Interface edits to an antibody Fv against a thiosulfate sulfurtransferase

The target was a thiosulfate sulfurtransferase from a Verrucomicrobiales bacterium, possibly a single domain of it: MRYWAIVIVAIFGVIGCEKKQGNNSSVEVVPAAETEAVMVEPRELAHLLKEKPELVVIDIRTPAEFAGGHIKGAVNIDFQREGFAEAIATLNAGVPTVFHCRSGGRSGQAQSLFESLPFTELYHFAAGSNGWSAAGYPINQ

The starting Fv, numbered sequentially along each chain, was: VH: QVQLQQSGPELVKPGASVKMSCKASGYTFTDHYMGWVKQRTGQGLEWIGEILASLGFKYYNEKFKDKATLTADKSSNTAYMQLSSLTSEDSAVYFCARSLSRSDYSFAYWGQGTTVTVSS VL: DIELTQSPASLSASVGETVTITCRASGNINKKLAWYQQKQGKSPQLLVYKASNLADGVPSRFSGSGSGTQYSLKINSLQPEDFGSYYCQHSFPDDPLTFGGGTKLEIK

Co-folded model of the target and the binder:
Amino acid sequence: MRYWAIVIVAIFGVIGCEKKQGNNSSVEVVPAAETEAVMVEPRELAHLLKEKPELVVIDIRTPAEFAGGHIKGAVNIDFQREGFAEAIATLNAGVPTVFHCRSGGRSGQAQSLFESLPFTELYHFAAGSNGWSAAGYPINQ
Amino acid sequence: QVQLQQSGPELVKPGASVKMSCKASGYTFTDHYMGWVKQRTGQGLEWIGEILASLGFKYYNEKFKDKATLTADKSSNTAYMQLSSLTSEDSAVYFCARSLSRSDYSFAYWGQGTTVTVSS
Amino acid sequence: DIELTQSPASLSASVGETVTITCRASGNINKKLAWYQQKQGKSPQLLVYKASNLADGVPSRFSGSGSGTQYSLKINSLQPEDFGSYYCQHSFPDDPLTFGGGTKLEIK
């Protein structure tokens, strides 16, 4: 399972400069409202999984790590693969979404990308698969 | 310094409801769980449940899920517990207690307790 | 649900003695165990968390140990202020955070 497409990396970095010329009186091109990810601990993710069966879990670890065990129902989108940003951009932002990696490193680096998209409900599970297992929660293969 | 100030004693009739409060200070209220514990005279401690105010998540002991309702008001840093359909078995001291951390549910700080007496 | 069996239910000891209180869990709680002290008419106070970590301000004469299903609280060289009731509690996720039945420590 692989999502990739060429993404134009110029996300809000350059084009927005013209909009800034609005010295408080100009109409600016303002990026769409962004969603700040809410950090959750393992217990709270377990709570979400129980209460929100529509919750989408995005596991950004490698396919090998995912195959070795993952949260039930998680979708694997490898952070290190070509086209990662495009794959994330194609997700249904209208569905509650949580993203994680093994221990928060990769998911911390990906956080700004997820937050740049119009998710209605976005969670960051920074403890990752390591934290999930250490807390005693079940792992699927 | 962390302080948990609970509301005063309640004398109530069977079948009534009571709502008690636990006002927190000295820490970021939304960063910790607030638990509730029952102790009948001469008896041990019973965990009722807890609330995480930042997410509105509530966790109940099954024994108390139809008895107790936990809420929190972030603007006043106050946790509440309502007990319904009171009987003599509900006569007890009720403590609020703050978790050690968001991932360690040990109760690091305790309120002074609220005594509820249910009498006919 | 995980149940905690605490023993003994009561214990008499003299100042200066060393005592041990035990807490047995009905299932593996992976060191997610706390100990509390409660003096007559007062709120409980945390002594130990994660089975062996002393809470801030707790004297070093208190120590916790154990793993799996078997846990202990040891009090070396009892002081007059150590008499009261002691409770264990587990914090294993997705289970009620049940307390043990308590141990009353009385002066002999």
């Amino acid at each position: 399972m692989r999502y990739w497409a060429i993404v134009i990396v110029a996300i809000f970095g350059v084009i927005g400069c013209e909009k800034k010329q609005g010295n408080n009186s100009s109409v600016e091109v303002v990026p769409a409202a962004e969603t700040e990810a809410v950090m959750v601990e393992p217990r709270e993710l377990a709570h979400l999984l129980k209460e929100k069966p529509e919750l989408v879990v995005i596991d950004i670890r490698t396919p090998a790590e995912f195959a070795g065990g993952h949260i039930k129902g998680a979708v694997n989108i490898d952070f290190q693969r070509e086209g990662f940003a495009e794959a994330i951009a194609t997700l249904n932002a209208g569905v509650p979404t949580v993203f994680h990696c093994r221990s928060g490193g990769r998911s911390g680096q990906a956080q700004s990308l997820f937050e740049s998209l119009p998710f209605t409900e976005l969670y960051h599970f920074a403890a990752g698969s390591n934290g999930w297992s250490a807390a005693g929660y079940p792992i699927n293969q | 310094q962390v302080q948990l100030q609970q509301s005063g004693p309640e004398l109530v009739k069977p079948g009534a409801s009571v709502k008690m409060s636990c006002k927190a200070s000295g820490y970021t209220f939304t960063d910790h769980y607030m638990g509730w514990v029952k102790q009948r005279t001469g008896q041990g401690l019973e965990w009722i449940g807890e609330i995480l105010a930042s997410l509105g998540f509530k966790y109940y002991n099954e024994k108390f899920k139809d008895k107790a309702t936990l809420t929190a008001d972030k603007s006043s840093n106050t946790a509440y517990m309502q007990l319904s359909s009171l009987t003599s078995e509900d006569s007890a001291v009720y403590f609020c207690a703050r978790s050690l951390s968001r991932s360690d549910y040990s109760f690091a700080y305790w309120g002074q307790g609220t005594t509820v007496t249910v009498s006919s | 649900d995980i149940e905690l069996t605490q023993s003994p239910a009561s214990l008499s000891a003299s100042v200066g003695e060393t005592v041990t209180i035990t807490c047995r869990a009905s299932g593996n709680i992976n060191k997610k165990l706390a100990w509390y002290q409660q003096k007559q008419g007062k709120s409980p106070q945390l002594l130990v968390y994660k089975a062996s970590n002393l809470a801030d301000g707790v004297p070093s004469r208190f120590s916790g140990s154990g793993s799996g299903t078997q846990y202990s609280l040891k009090i070396n060289s009892l002081q007059p202020e150590d008499f009261g009731s002691y409770y264990c509690q587990h914090s294993f996720p997705d289970d009620p955070l049940t307390f043990g039945g308590g141990t009353k420590l009385e002066i002999k």

All structures and outcomes here were computed, and no statement about binding has been checked by experiment.

The first design carried VH Y33R in CDR-H1, where the tyrosine packed on target Arg43 and hydrogen-bonded to target Glu44. Predicted affinity was far lower than for the starting Fv, which remained the parent. The variant could not be placed reliably on the target. Arginine might have paired with Glu44, but it probably brought a positive charge too close to Arg43, whereas a neutral, hydroxyl-bearing ring could suit both neighbours.

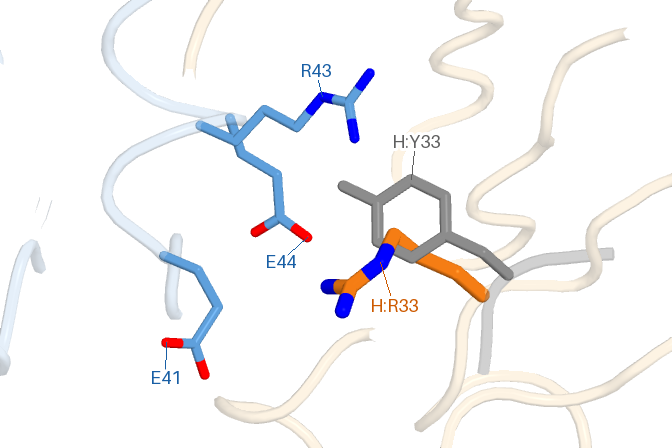
VH Y33R beside target Glu41, Arg43 and Glu44, with the old side chain in gray, the new one in orange and target residues in blue. Dashes in these pictures mark polar contacts in a single prediction; the text counts only contacts that most of the models share.

VL P93R replaced a CDR-L3 proline that lay against Ala135 and Tyr137 of the target. The modelled interface improved, and this design became the parent. The arginine kept those contacts, and also packed on target Gly136 and hydrogen-bonded to its backbone. Next door, VL Asp94 traded packing on Tyr137 for a hydrogen bond from its own backbone. Exposed target backbone at the end of a helix offers polar partners, which may explain the gain.

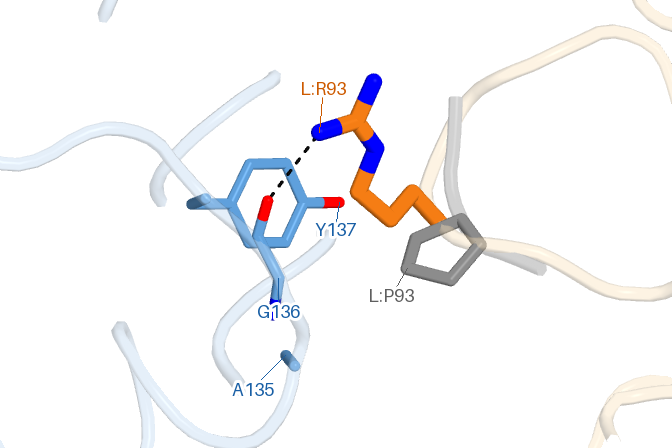
VL P93R with target Ala135, Gly136 and Tyr137.

VH H32N/S103T changed residues in CDR-H1 and CDR-H3 that had no steady contact with the target. The pair was expected to enhance affinity and was carried forward. VH Asn32 still made no lasting contact, but VH Thr103 packed on target Glu41. Threonine's extra methyl group offered a plausible explanation, although neither edit was tried alone.

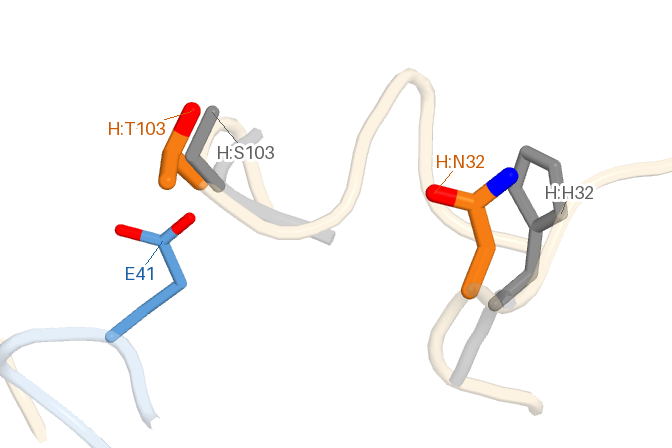
VH S103T and H32N with target Glu41.

VH F57I/Y105H altered two aromatic residues. The CDR-H2 phenylalanine rested on target Glu44, His47 and Leu48, and the CDR-H3 tyrosine on target Arg43. The modelled interface deteriorated sharply, so the parent stayed. Isoleucine reached the same residues as phenylalanine, and histidine hydrogen-bonded to Arg43 instead of packing on it. VH Tyr33 also lost its packing on Arg43. New contacts from VH Leu55 to target Tyr123 and from VH Tyr59 to the Arg43 backbone did not compensate, suggesting that broad ring surfaces mattered more here.

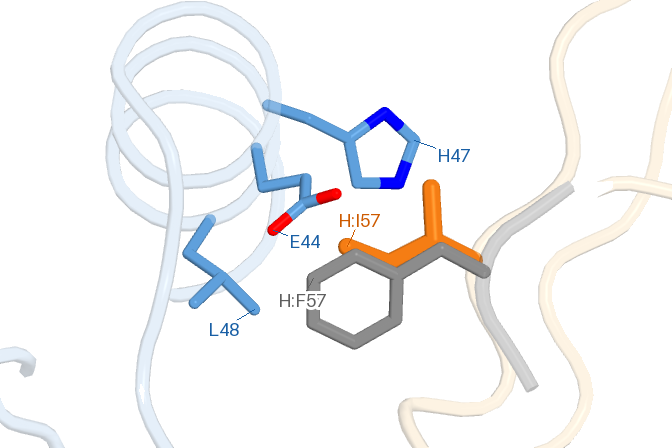
VH F57I against target Glu44, His47 and Leu48.

In VH E50S/F57L, the same phenylalanine was replaced along with a CDR-H2 glutamate that formed a salt bridge with target Arg43. Predicted affinity fell far below the parent's, and no dependable binding pose emerged. Serine is short and uncharged, so it probably left Arg43 without its counter-charge, though the leucine may have shared the blame.

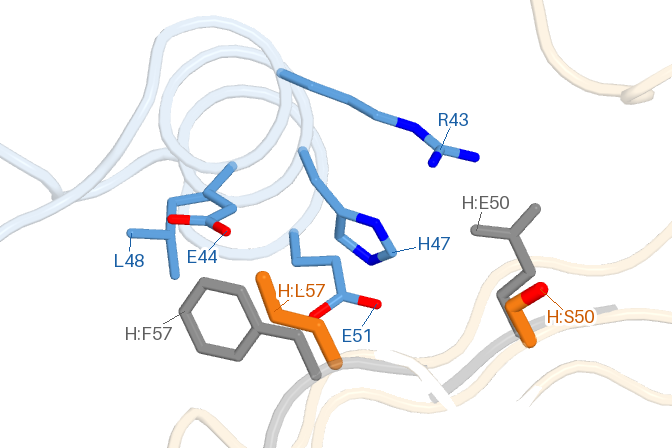
VH F57L and E50S near target Arg43, Glu44, His47, Leu48 and Glu51.

The next design combined VH K58T, at a lysine that only grazed target His47, with VL R93P, reversing the edit that had provided a hydrogen bond to target Gly136. Predicted affinity was essentially unchanged, and the parent was kept. Threonine stayed just as peripheral. Proline lost the hydrogen bond but packed on Gly136 and target Tyr137, and VL Asp94 regained its packing on Tyr137. The arginine thus seemed dispensable in this setting, unless the threonine masked a loss.

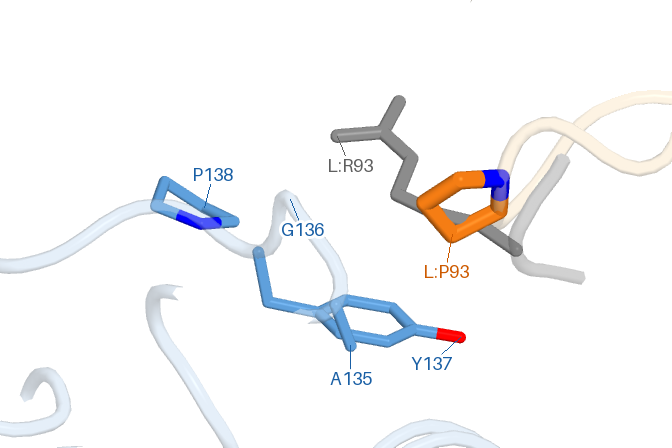
VL R93P alongside target Ala135, Gly136, Tyr137 and Pro138.

VH L52V/R102I involved a CDR-H2 leucine that packed on target Glu44 and a CDR-H3 arginine. That arginine formed a salt bridge with Glu44, packed on it and on target Glu41, and hydrogen-bonded to the backbone of target Met39. These edits were expected to reduce affinity greatly and were dropped. The variant had no trustworthy pose. Isoleucine can supply neither charge nor side-chain hydrogen bonds to this acidic patch, making it the likelier cause, but valine's share was unknown.

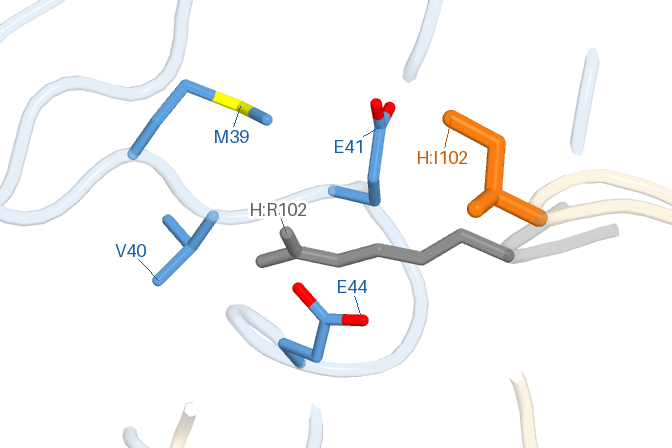
VH R102I, superposed on the parent's pose, with target Met39, Val40, Glu41 and Glu44.

VH R102Y/VL R93Y put tyrosines in place of the arginine bridging to target Glu44 and the one bonded to target Gly136. The parent held, as predicted affinity was much lower. The binding geometry was again uncertain. Because proline had been tolerated at VL 93, the lost charge at VH 102 was the stronger suspect, although a bulky ring at VL 93 might also have fitted poorly.

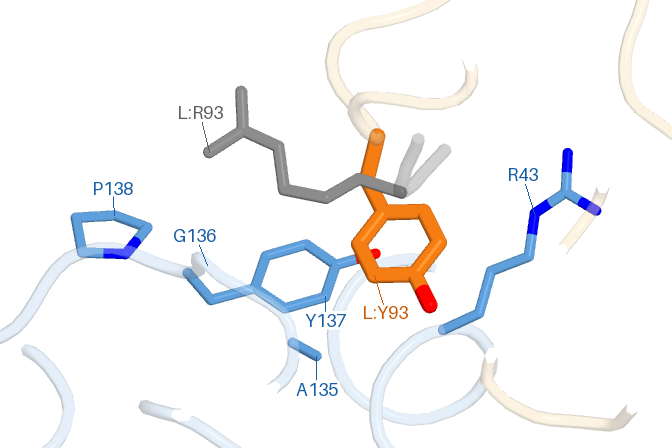
VL R93Y near target Arg43, Ala135, Gly136, Tyr137 and Pro138.

VH Y105R/VL D94L exchanged the tyrosine lying on target Arg43 and a CDR-L3 aspartate, which in this parent formed a salt bridge with target Lys50 and a backbone hydrogen bond to target Tyr137. A large deterioration of the modelled interface ruled the pair out. Both new side chains packed on Arg43, but the arginine set like charges close together and the leucine kept neither of the aspartate's polar contacts. Repulsion and the lost ion pair could each have contributed.

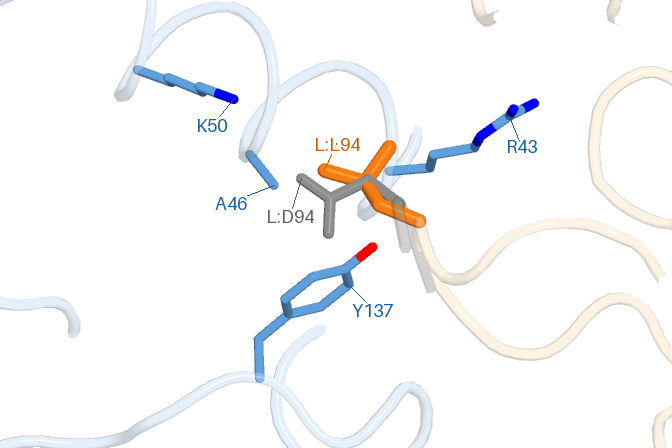
VL D94L among target Arg43, Ala46, Lys50 and Tyr137.

VH L52I/VL L97H changed the leucine packed on target Glu44 and a CDR-L3 leucine that just brushed target Arg43. Predicted affinity was higher, making this the new parent. Isoleucine only skimmed Glu44, histidine remained marginal to Arg43, and VL Asp94 added a hydrogen bond to target Tyr137. The edited residues' own contacts did not explain the gain, which may have come from small adjustments of the loops.

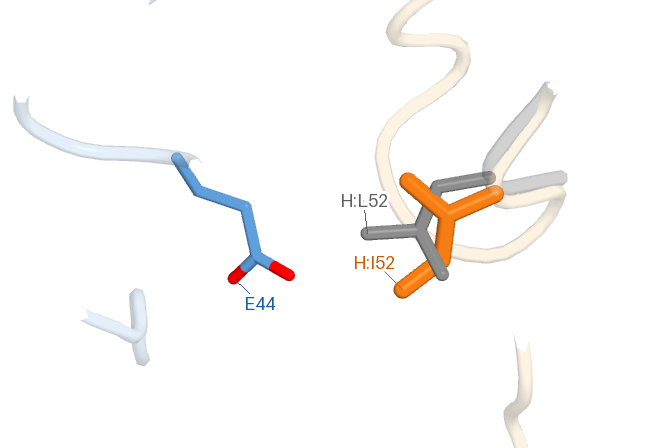
VH L52I next to target Glu44.

VH Y105R/VL D94E again replaced the tyrosine on target Arg43, while lengthening the aspartate that engaged target Lys50 and Tyr137. The combination was expected to reduce affinity substantially and was not kept. Glutamate packed on and hydrogen-bonded to Tyr137, but the Lys50 salt bridge and the backbone bond disappeared. The new arginine once more sat close to Arg43. VL Arg93 gained a backbone hydrogen bond to Arg43, while VH Tyr33 stopped packing on target Glu44. Keeping an acid at VL 94 was not enough, perhaps because the repulsion persisted or the longer side chain was misplaced.

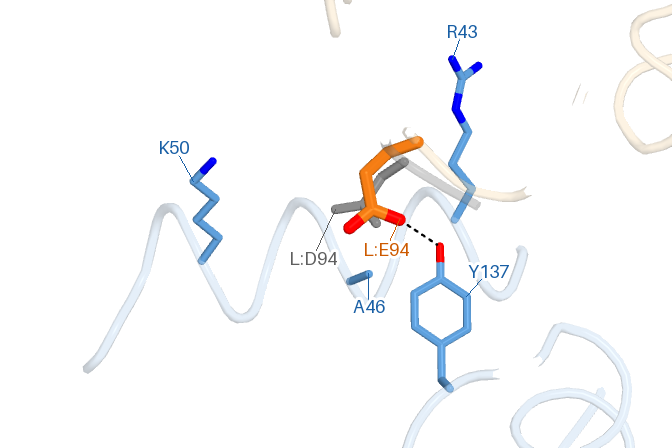
VL D94E with target Arg43, Ala46, Lys50 and Tyr137.

VH F57L/Y105L substituted leucine for both the ring covering target Glu44, His47 and Leu48 and the ring on target Arg43. The modelled interface deteriorated, and the parent was retained. VH Leu57 no longer reached Leu48, while VH Leu105 still packed on Arg43. VH Tyr33 lost its packing on Arg43 and VL Asp94 lost a hydrogen bond to target Tyr137, though VL Arg93 gained a backbone bond to Arg43. The penalty was milder than for the other designs altering these positions, so leucine may have partly stood in for the rings.

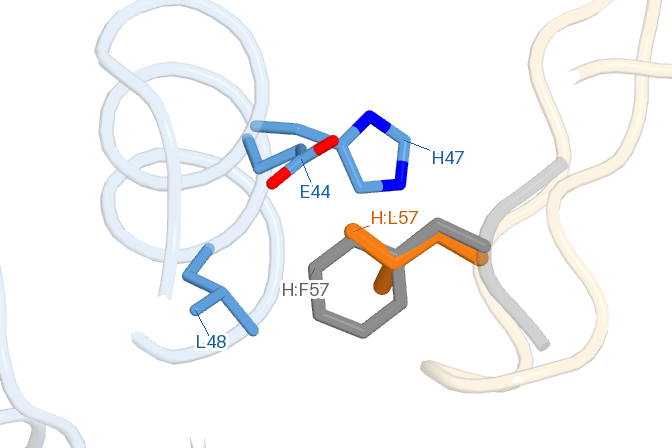
VH F57L facing target Glu44, His47 and Leu48.

VH F57K changed only the phenylalanine spanning target Glu44, His47 and Leu48. Predicted affinity was far lower, leaving the parent in place. Lysine gave up all that packing and formed a salt bridge with target Glu51, and VL Asp94 lost a hydrogen bond to target Tyr137. A probably solvent-exposed ion pair appeared to be a poor exchange for a ring covering the helix surface.

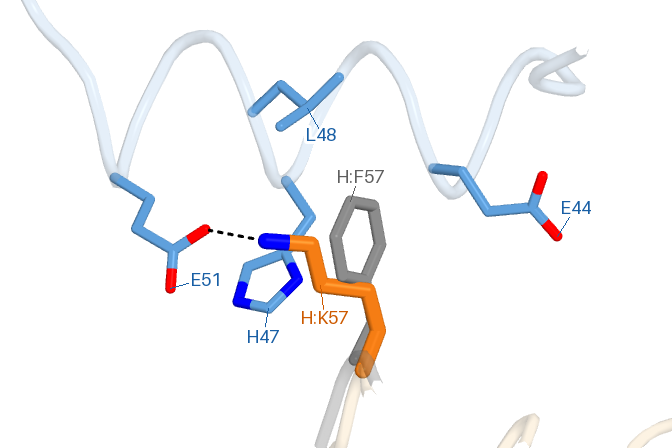
VH F57K with target Glu44, His47, Leu48 and Glu51.

VH Y59S/VL D94E edited a CDR-H2 tyrosine packed on target Arg43 and His47, together with the aspartate paired with target Lys50 and Tyr137. The modelled interface deteriorated badly, and neither edit was adopted. Serine hydrogen-bonded to Arg43 but lost the ring's packing, while glutamate again contacted Tyr137 and missed Lys50. Either loss could have accounted for the result.

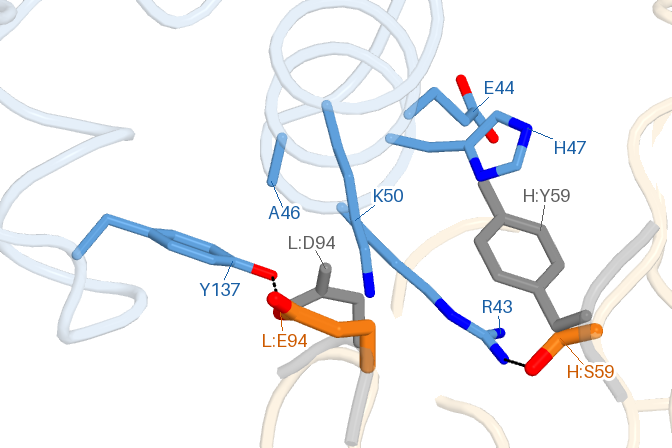
VL D94E and VH Y59S around target Arg43, Glu44, Ala46, His47, Lys50 and Tyr137.

VH Y59Q/VL D94Y replaced the same tyrosine on target Arg43 and His47 and the same partner of target Lys50. This design was expected to reduce affinity severely, so the parent stood. No convincing pose was found. Glutamine lacks the flat ring and tyrosine lacks the negative charge, but their effects could not be separated.

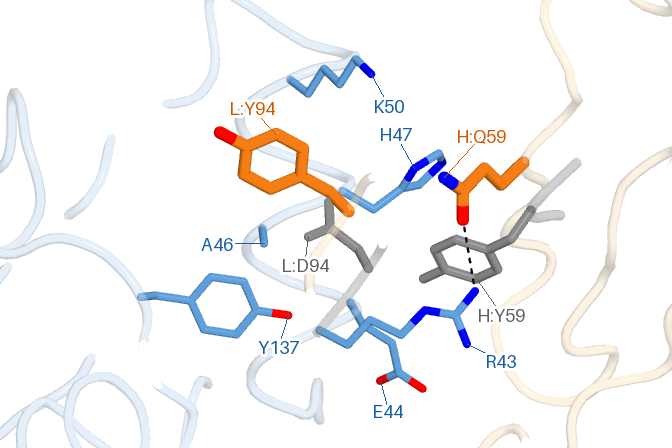
VL D94Y and VH Y59Q near target Arg43, Glu44, Ala46, His47, Lys50 and Tyr137.

The best design overall carried VH H32N/L52I/S103T and VL P93R/L97H. Its interface was modelled with confidence, and its predicted affinity was far higher than that of the starting Fv.

Its sequence was: VH: QVQLQQSGPELVKPGASVKMSCKASGYTFTDNYMGWVKQRTGQGLEWIGEIIASLGFKYYNEKFKDKATLTADKSSNTAYMQLSSLTSEDSAVYFCARSLSRTDYSFAYWGQGTTVTVSS VL: DIELTQSPASLSASVGETVTITCRASGNINKKLAWYQQKQGKSPQLLVYKASNLADGVPSRFSGSGSGTQYSLKINSLQPEDFGSYYCQHSFRDDPHTFGGGTKLEIK

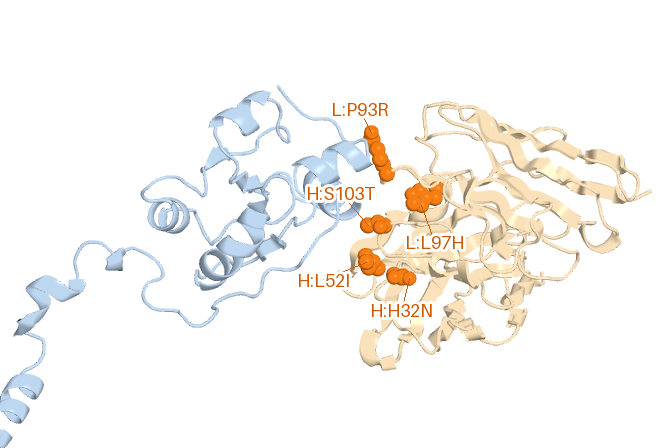
The whole final complex, with the target in pale blue, the binder in pale orange and side chains that differ from the start as orange spheres.

The predictions favored a binder that gripped the target helix bearing Arg43, Glu44, His47 and Leu48 with aromatic rings and complementary charges. Target Arg43 was best served by tyrosines at VH 33, 59 and 105 and a glutamate at VH 50, and target Glu44 by VH Tyr33 and Arg102, with VH Leu55 packed alongside. VH Phe57 suited the His47 and Leu48 surface, and VL Asp94 suited target Lys50 and Tyr137. Only VH 33 and 57 among these were tested singly, so the other preferences were less certain.

The predicted gains came at the margins, in designs with threonine at VH 103 near target Glu41, arginine at VL 93 near target Gly136 (where proline was also tolerated), and the VH Ile52 and VL His97 pair. The predictions argued against adding positive charge beside target Arg43, disturbing the existing salt bridges, or trading a well-packed ring for a smaller side chain or a new polar contact.